The binder covers a patch of its target built around one helix, where leucine and phenylalanine side chains lie among lysines and arginines, and it spills over onto the neighbouring loops and strands. That target is a Knr4/Smi1-like domain-containing protein from Pseudomonadota. Every structure and binding effect here comes from a model, and none has been measured at the bench.

The target sequence: MAVHGHGFVSDALIDQAEAELGLGLPEQFKAIWRTHNCNELAGGWRFYPIFDPLDPRKTACSITHENLRGAWGGQVRSLGLLALASNGTGNHLVARIVDGCVEPVILHWHHETGKCTHWKPGVDAVQRAAQKSAEALSRLRARFAGKA

The starting design, a 93-residue minibinder: SERRRLERLFRKILREGKRKMRKAKRKAGKEDSEEETPEEKEIRKKMIREMAEVMRSVDPKQNQKELEEDLDAIYLSGMSTEDMTQKLVDILV

Predicted complex (target, then binder):
């Protein structure tokens, strides 16, 4: 229809996700979702989106669904972690929960051992990649502006 | 239509490239690694080159290498196949 699929997610939808999870989410993650709600990064990591009722097909496997209803959510939550992404192996990207607030550090949780290691790209790398993409799109739009 | 033709081309290139990269990663035994293998990198480069060639078929004066750099940055940001397809077609049409 008129919607071109993946749009920006509103603050109201993020607030709803926080309410459903019962957690405070860090601004670093909220900024990513506002910009690129459906993300797949190097290593095959699919970051769970904020559920968007205007694009339910793409956002059904949302951060709220996967943490509250998904196969791994209970195990990850029992360790004081919020699941952020999966890559199809059972391993997850996760963040620590401290006093009801999610910390803005992304960890790689290894499901077979239970160990967490720092995820090497880090949240800053995700933000930098999003900025480079926005700049690249802007350049392409400018270069093709006479084609319309 | 030209829009539908371009959509099919970009979707095909992206879908096949992603499939080949997943296969290459499995073949290398590196499913657990965040690090891109050399074979994956070459597949990504070929996929990006093909997309730039599609864009130049619409406007031949565009520089191939500049298009490849921009397309690569967009791809590496994690944009979905459908989002990337629509944004590129919107630019071209």
């Amino acid at each position: 229809m008129a919607v071109h699929g993946h749009g920006f997610v509103s603050d109201a939808l993020i607030d709803q996700a926080e309410a459903e999870l019962g957690l405070g989410l860090p601004e670093q993650f909220k900024a990513i979702w506002r910009t690129h709600n459906c993300n797949e990064l190097a290593g095959g990591w699919r970051f769970y989106p904020i559920f968007d009722p205007l694009d339910p097909r793409k956002t059904a496997c949302s951060i709220t669904h996967e943490n509250l209803r998904g196969a791994w959510g209970g195990q990850v939550r029992s360790l004081g972690l919020l699941a952020l992404a999966s890559n199809g192996t059972g391993n997850h990207l996760v963040a620590r929960i401290v006093d009801g607030c999610v910390e803005p550090v992304i960890l790689h949780w290894h499901h077979e051992t239970g160990k967490c290691t720092h995820w090497k790209p880090g949240v800053d790398a995700v933000q930098r990649a999003a900025q480079k993409s926005a700049e690249a799109l802007s350049r392409l739009r400018a270069r093709f502006a006479g084609k319309a | 239509s030209e829009r539908r033709r371009l959509e099919r081309l970009f979707r095909k290139i992206l879908r096949e490239g992603k499939r080949k990269m997943r296969k290459a990663k499995r073949k290398a035994g590196k499913e657990d690694s965040e690090e891109e293998t050399p074979e994956e990198k070459e597949i990504r480069k070929k996929m990006i080159r093909e997309m730039a060639e599609v864009m130049r078929s619409v406007d031949p004066k565009q520089n191939q290498k500049e298009l490849e750099e921009d397309l690569d940055a967009i791809y590496l940001s994690g944009m979905s196949t459908e989002d990337m397809t629509q944004k590129l077609v919107d630019i071209l049409v």

At the outset, the binder's M55, L67, I74, I91 and L92 cover the target's hydrophobic L137, L140 and F144. Binder D70 forms salt bridges with target R139 and R143, while binder loops reach target E40 and W119. Each mutant is compared with the parent, meaning the best design so far, and a mutation is carried forward only if it improves on that parent.

## M55→F in helix 2

Is the M55→F mutant a poorer binder than the parent? No, it is predicted to be equivalent. Phenylalanine lies against target L140 and F144 just as methionine does, so the ring seems to offer nothing extra. Elsewhere, binder Q62 loses its hydrogen bond to the backbone of target R143.

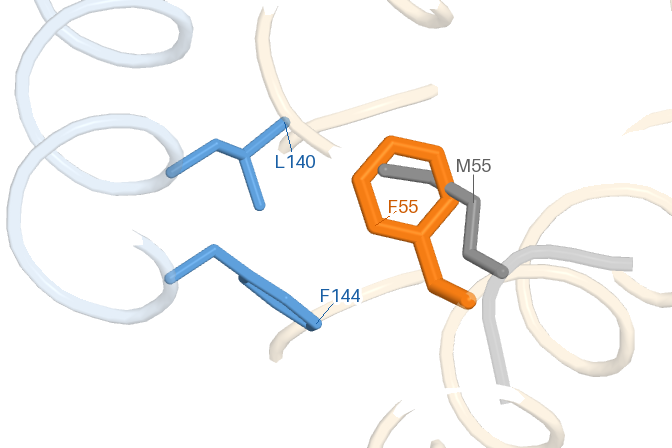
Binder M55→F, with the old side chain in gray, the new one in orange, and target L140 and F144 in blue. In every panel, a dashed line is a polar contact in that particular model; the text counts only contacts that most of the models share.

## G78→Y in a loop

What does G78→Y do to affinity for the target? It lowers the predicted affinity. Glycine makes a backbone-to-backbone hydrogen bond with target E40. Tyrosine gives that up and spreads over target N39 through A42, V126 and A129, while binder S80 gains a backbone bond to target C38. The added contact doesn't pay, perhaps because a bulky residue strains a loop suited to glycine.

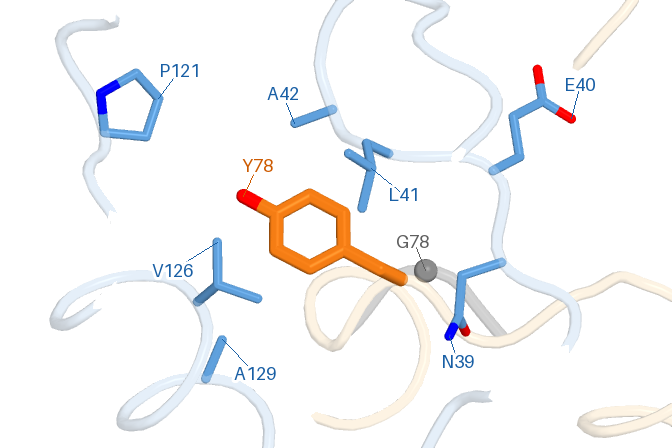
Binder G78→Y among target N39, E40, L41, A42, V126 and A129.

## K20→E in helix 1

Does the K20→E mutant outperform the parent at binding? No, they perform alike in the model. Neither side chain keeps any lasting contact with the target, which probably explains why reversing the charge goes unnoticed.

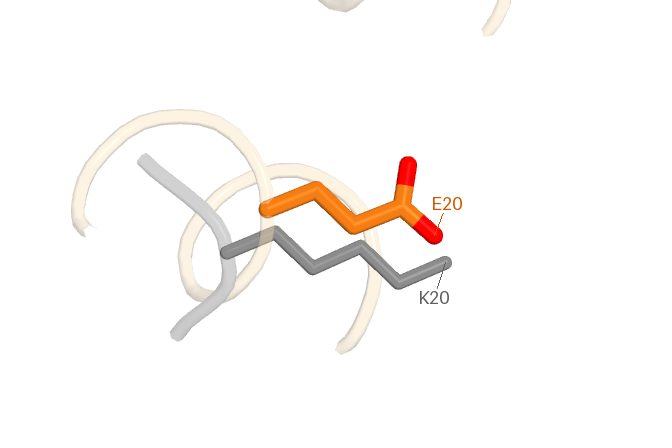
Binder K20→E, with no target residue near enough to show.

## R3→Y in helix 1

Does R3→Y give the binder better affinity than the parent has? No, computed affinity is about equal. Neither arginine nor tyrosine settles against the target. Binder V58 loses its backbone hydrogen bond to target K147, at no apparent cost.

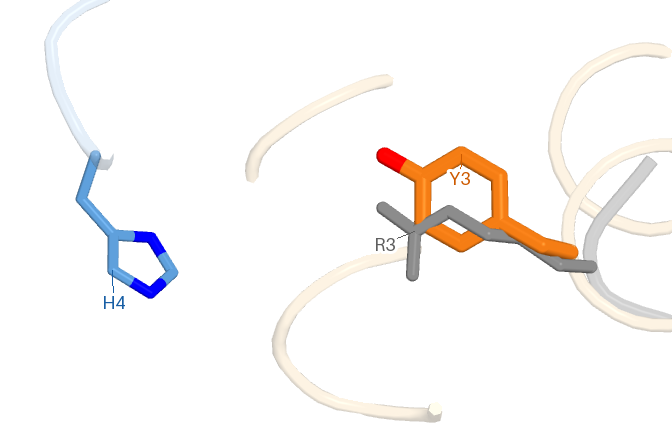
Binder R3→Y with target H4.

## V93→I at the C-terminus

Does V93→I make a poorer binder? No, the prediction is for an equivalent one. Valine only grazes target A148, and the slightly larger isoleucine finds no stable partner.

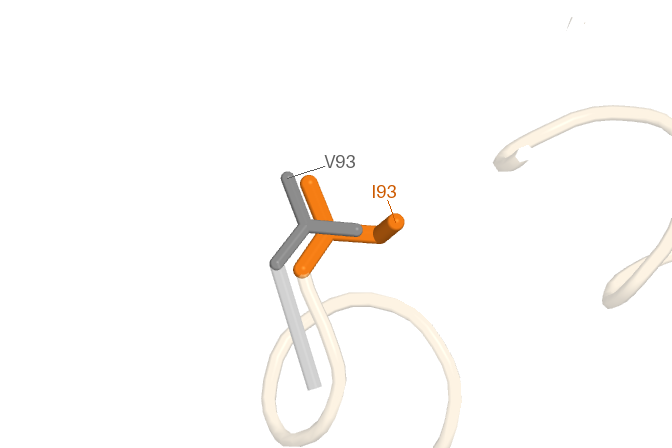
Binder V93→I, with no target residue in drawing range.

## S80→D in a loop

How does S80→D affect affinity? It raises the modelled affinity, and this mutant becomes the parent. Serine hardly reaches target C38, whereas aspartate forms a salt bridge with target K58. Pairing a negative charge with that lysine is the likely source of the gain, which comes even though binder V58 loses its backbone bond to target K147 and binder Q62 stops resting on target R143.

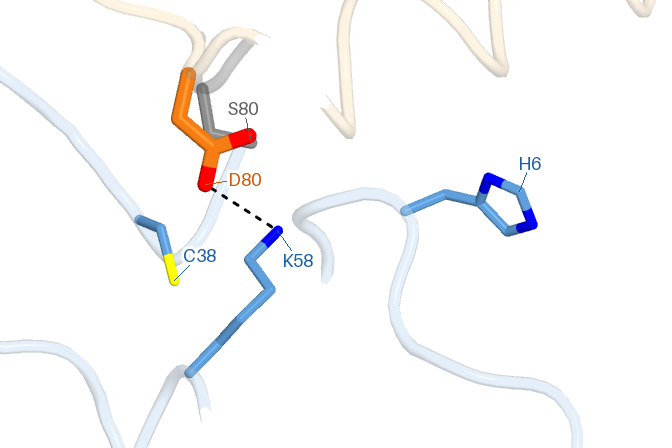
Binder S80→D with target H6, C38 and K58.

## Q86→R in helix 4

Does the Q86→R mutant outperform its new parent? No, the two are expected to bind alike. Glutamine leans on target H6, while arginine has no consistent contact. Binder Q62 also returns to target R143, but these shifts add up to no clear difference.

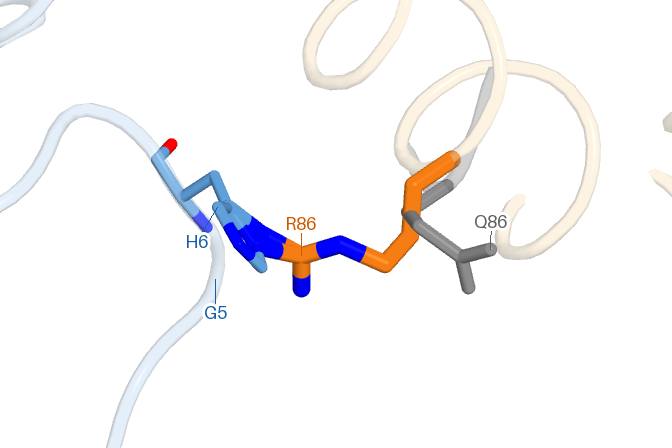
Binder Q86→R with target G5 and H6.

## G78→R in a loop

Does G78→R bring better affinity than the parent's? No, predicted affinity is poorer. Arginine keeps the backbone hydrogen bond with target E40 and adds packing against target E40 and L41. Losing that bond therefore can't explain both this result and the tyrosine one. More plausibly, the loop benefits from glycine's small size or its unusual backbone freedom.

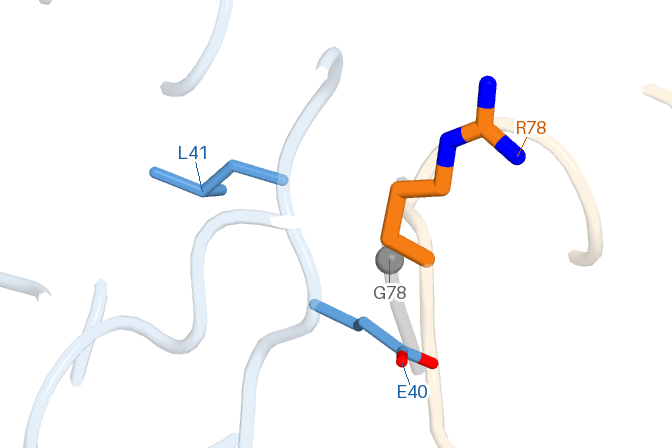
Binder G78→R beside target E40 and L41.

## A73→L in helix 3

Is the A73→L mutant a weaker binder than the parent? No, it is modelled as equivalent. Alanine touches target K132, and leucine extends that contact to target A136. There appears to be room for a larger side chain, but no reward for filling it.

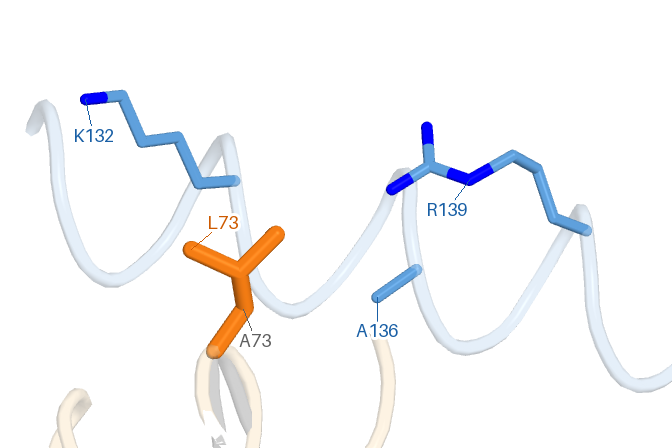
Binder A73→L with target K132, A136 and R139.

## Q86→L in helix 4

What does Q86→L do to affinity? It leaves the computed affinity essentially unchanged. Leucine rests on target H6 as glutamine does. Taken with the arginine mutant, this suggests that the histidine contact contributes little.

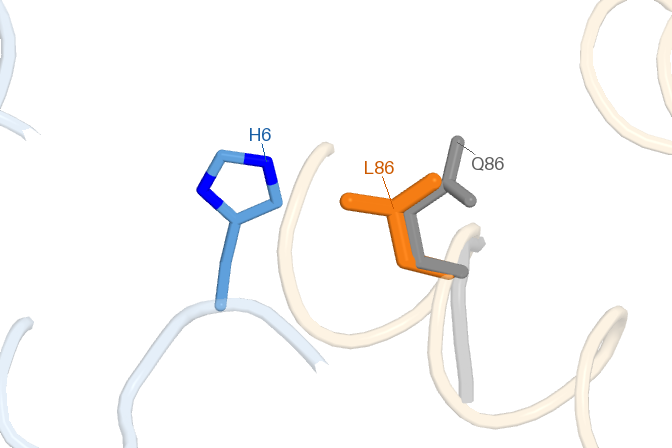
Binder Q86→L next to target H6.

## K18→V in helix 1

Does the K18→V mutant beat the parent at binding? No, they are predicted to perform alike. Lysine could in principle pair with target E40, but here it only brushes past. Valine makes no lasting contact, and there seems to be little to lose.

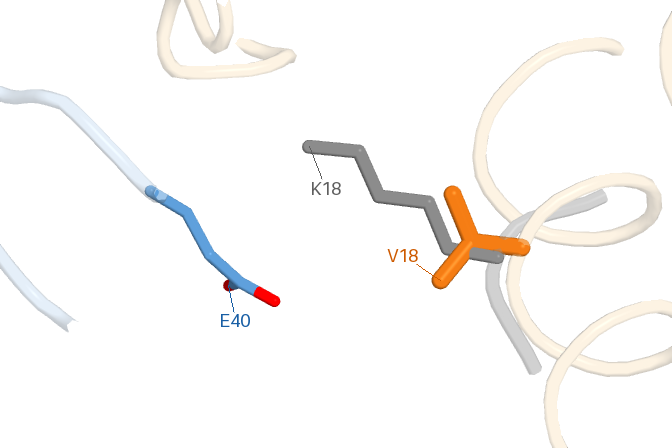
Binder K18→V with target E40.

## E66→H in helix 3

Does E66→H improve on the parent's affinity? No, expected affinity is about equal. Glutamate lies against target R143 and forms a salt bridge with it, and histidine keeps only the packing. The bridge looks dispensable, possibly because binder D70 also pairs with that arginine.

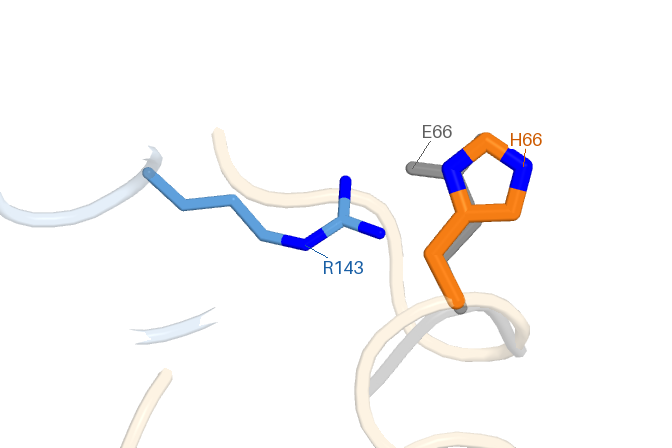
Binder E66→H beside target R143.

## E34→Y in a loop

Is the E34→Y mutant a poorer binder than the parent? No, it is predicted to be a better one, and the mutation joins S80→D in the parent. Glutamate sits against target A42 and G43 and hydrogen-bonds to target W45 and W119. Tyrosine trades all of this for packing against target K120 and P121, where a lysine's hydrocarbon stem and a proline ring make good surfaces for an aromatic side chain.

Nearby, binder D32 gains hydrogen bonds to target N87 and N91, and binder K87 no longer sits close to the like-charged target R141. The benefit may thus come from a resettled loop as much as from the ring itself.

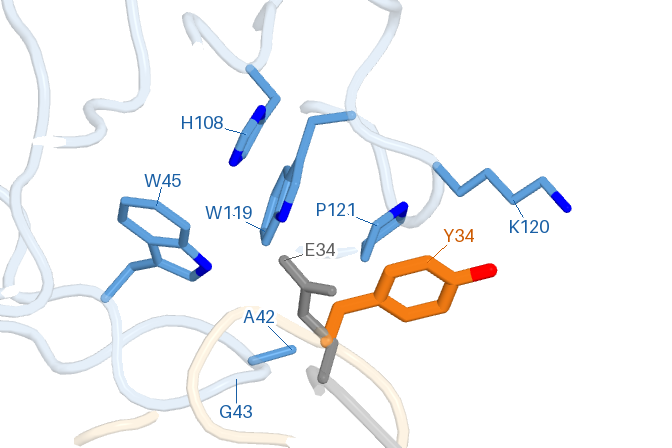
Binder E34→Y among target A42, G43, W45, W119, K120 and P121.

## D90→L in helix 4

What happens to affinity with D90→L? In the model, it stays where it is. Neither aspartate nor leucine holds on to the target, so the added hydrophobic surface apparently goes unused.

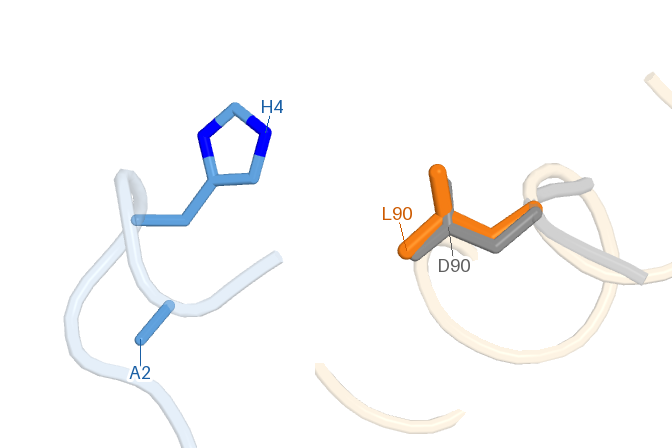
Binder D90→L with target A2 and H4.

## D90→F in helix 4

Does the D90→F mutant outperform the parent? No, their predicted binding is much the same. The larger ring finds no steady partner either. Binder K25 comes into contact with target G43, without a clear benefit.

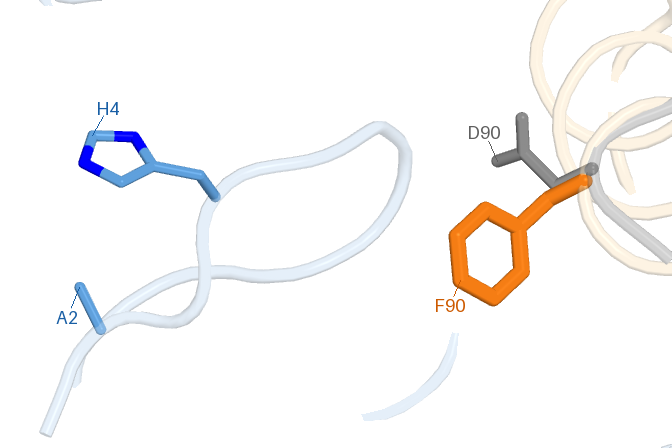
Binder D90→F with target A2 and H4.

## M55→Y in helix 2

Does M55→Y give better affinity than the parent has? Yes, computed affinity is better, and the mutation is carried forward. Tyrosine covers target L140 and F144, as methionine does. Around it, binder Q62 gains a hydrogen bond to target R143 while binder E66 loses its salt bridge there, and elsewhere binder K25 meets target G43.

Phenylalanine makes no difference in the earlier parent, which hints that the hydroxyl matters. But the tyrosine shows no hydrogen bond to the target, and the parents differ, so the cause remains open.

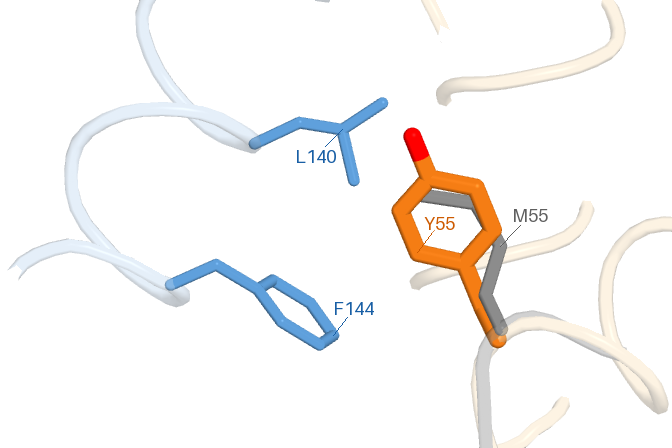
Binder M55→Y against target L140 and F144.

## Y34→D in a loop

Is the Y34→D mutant a poorer binder than the parent? Yes, it is predicted to be poorer. Aspartate leaves target K120 and P121 and hydrogen-bonds to target W45 and W119, much like the original glutamate. Binder E31 loses its backbone bond to target N87, and binder D32 its bonds to target N87 and N91. This supports the idea that an acidic side chain here draws the loop into a less useful position.

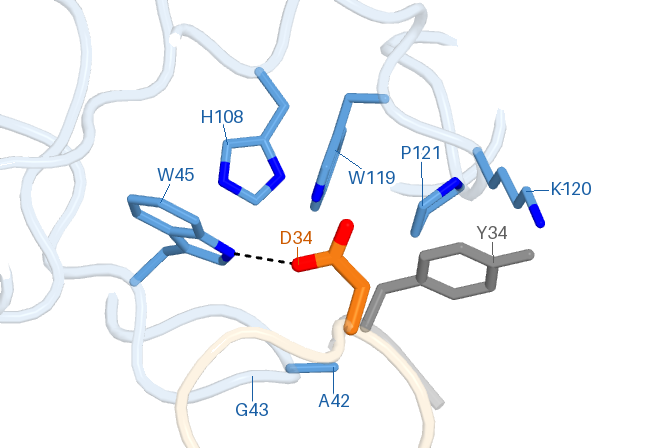
Binder Y34→D with target W45, W119, K120 and P121.

## K25→T in helix 1

What does K25→T do to affinity? It lowers the expected affinity. Both side chains touch target G43, so the local contact doesn't explain the drop. However, the hydrogen bonds from binder E31 and D32 to target N87 and N91 vanish again. Threonine, short and branched, is less suited to helices than lysine and may disturb the loop that follows.

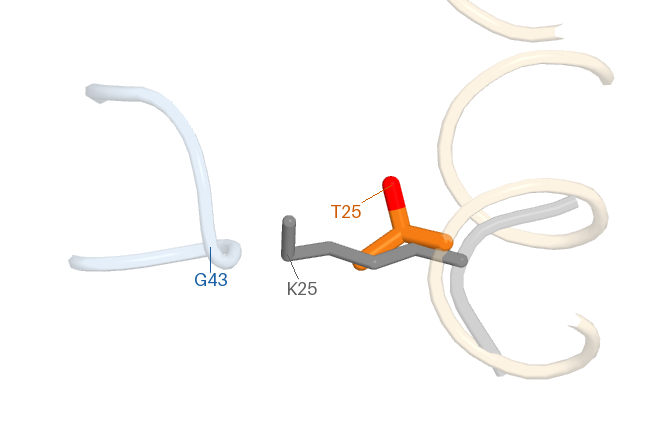
Binder K25→T beside target G43.

## What this target wants

The best design carries S80→D, E34→Y and M55→Y. It is predicted to bind far better than the starting design, and its interface is modelled with confidence.

Its sequence: SERRRLERLFRKILREGKRKMRKAKRKAGKEDSYEETPEEKEIRKKMIREMAEVYRSVDPKQNQKELEEDLDAIYLSGMDTEDMTQKLVDILV

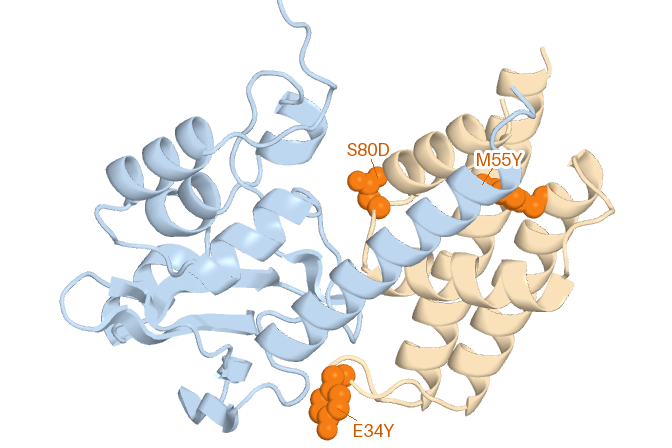
The whole final complex, with the target in pale blue, the binder in pale orange, and the side chains changed by E34→Y, M55→Y and S80→D as orange spheres.

The predictions favor a hydrophobic centre, with binder Y55, L67, I74, I91 and L92 covering target L137, L140 and F144. Around it they favor acidic side chains facing the target's positive charges: binder D70 with target R139 and R143, binder D59 with target K147, and binder D80 and D83 with target K58. Of these binder positions, only 55 and 80 are tested by mutation, so the case for the others rests on their modelled contacts.

In the binder's loops, the predictions favor glycine at 78, against target E40, and tyrosine at 34, against target K120 and P121. They also favor keeping binder K25, along with the hydrogen bonds that tie binder E31 and D32 to target N87 and N91. They argue against bulky residues at binder position 78, acidic ones at 34 and threonine at 25. The mutations tried at binder positions with little or no target contact, such as 3, 18, 20, 90 and 93, bring no predicted gain.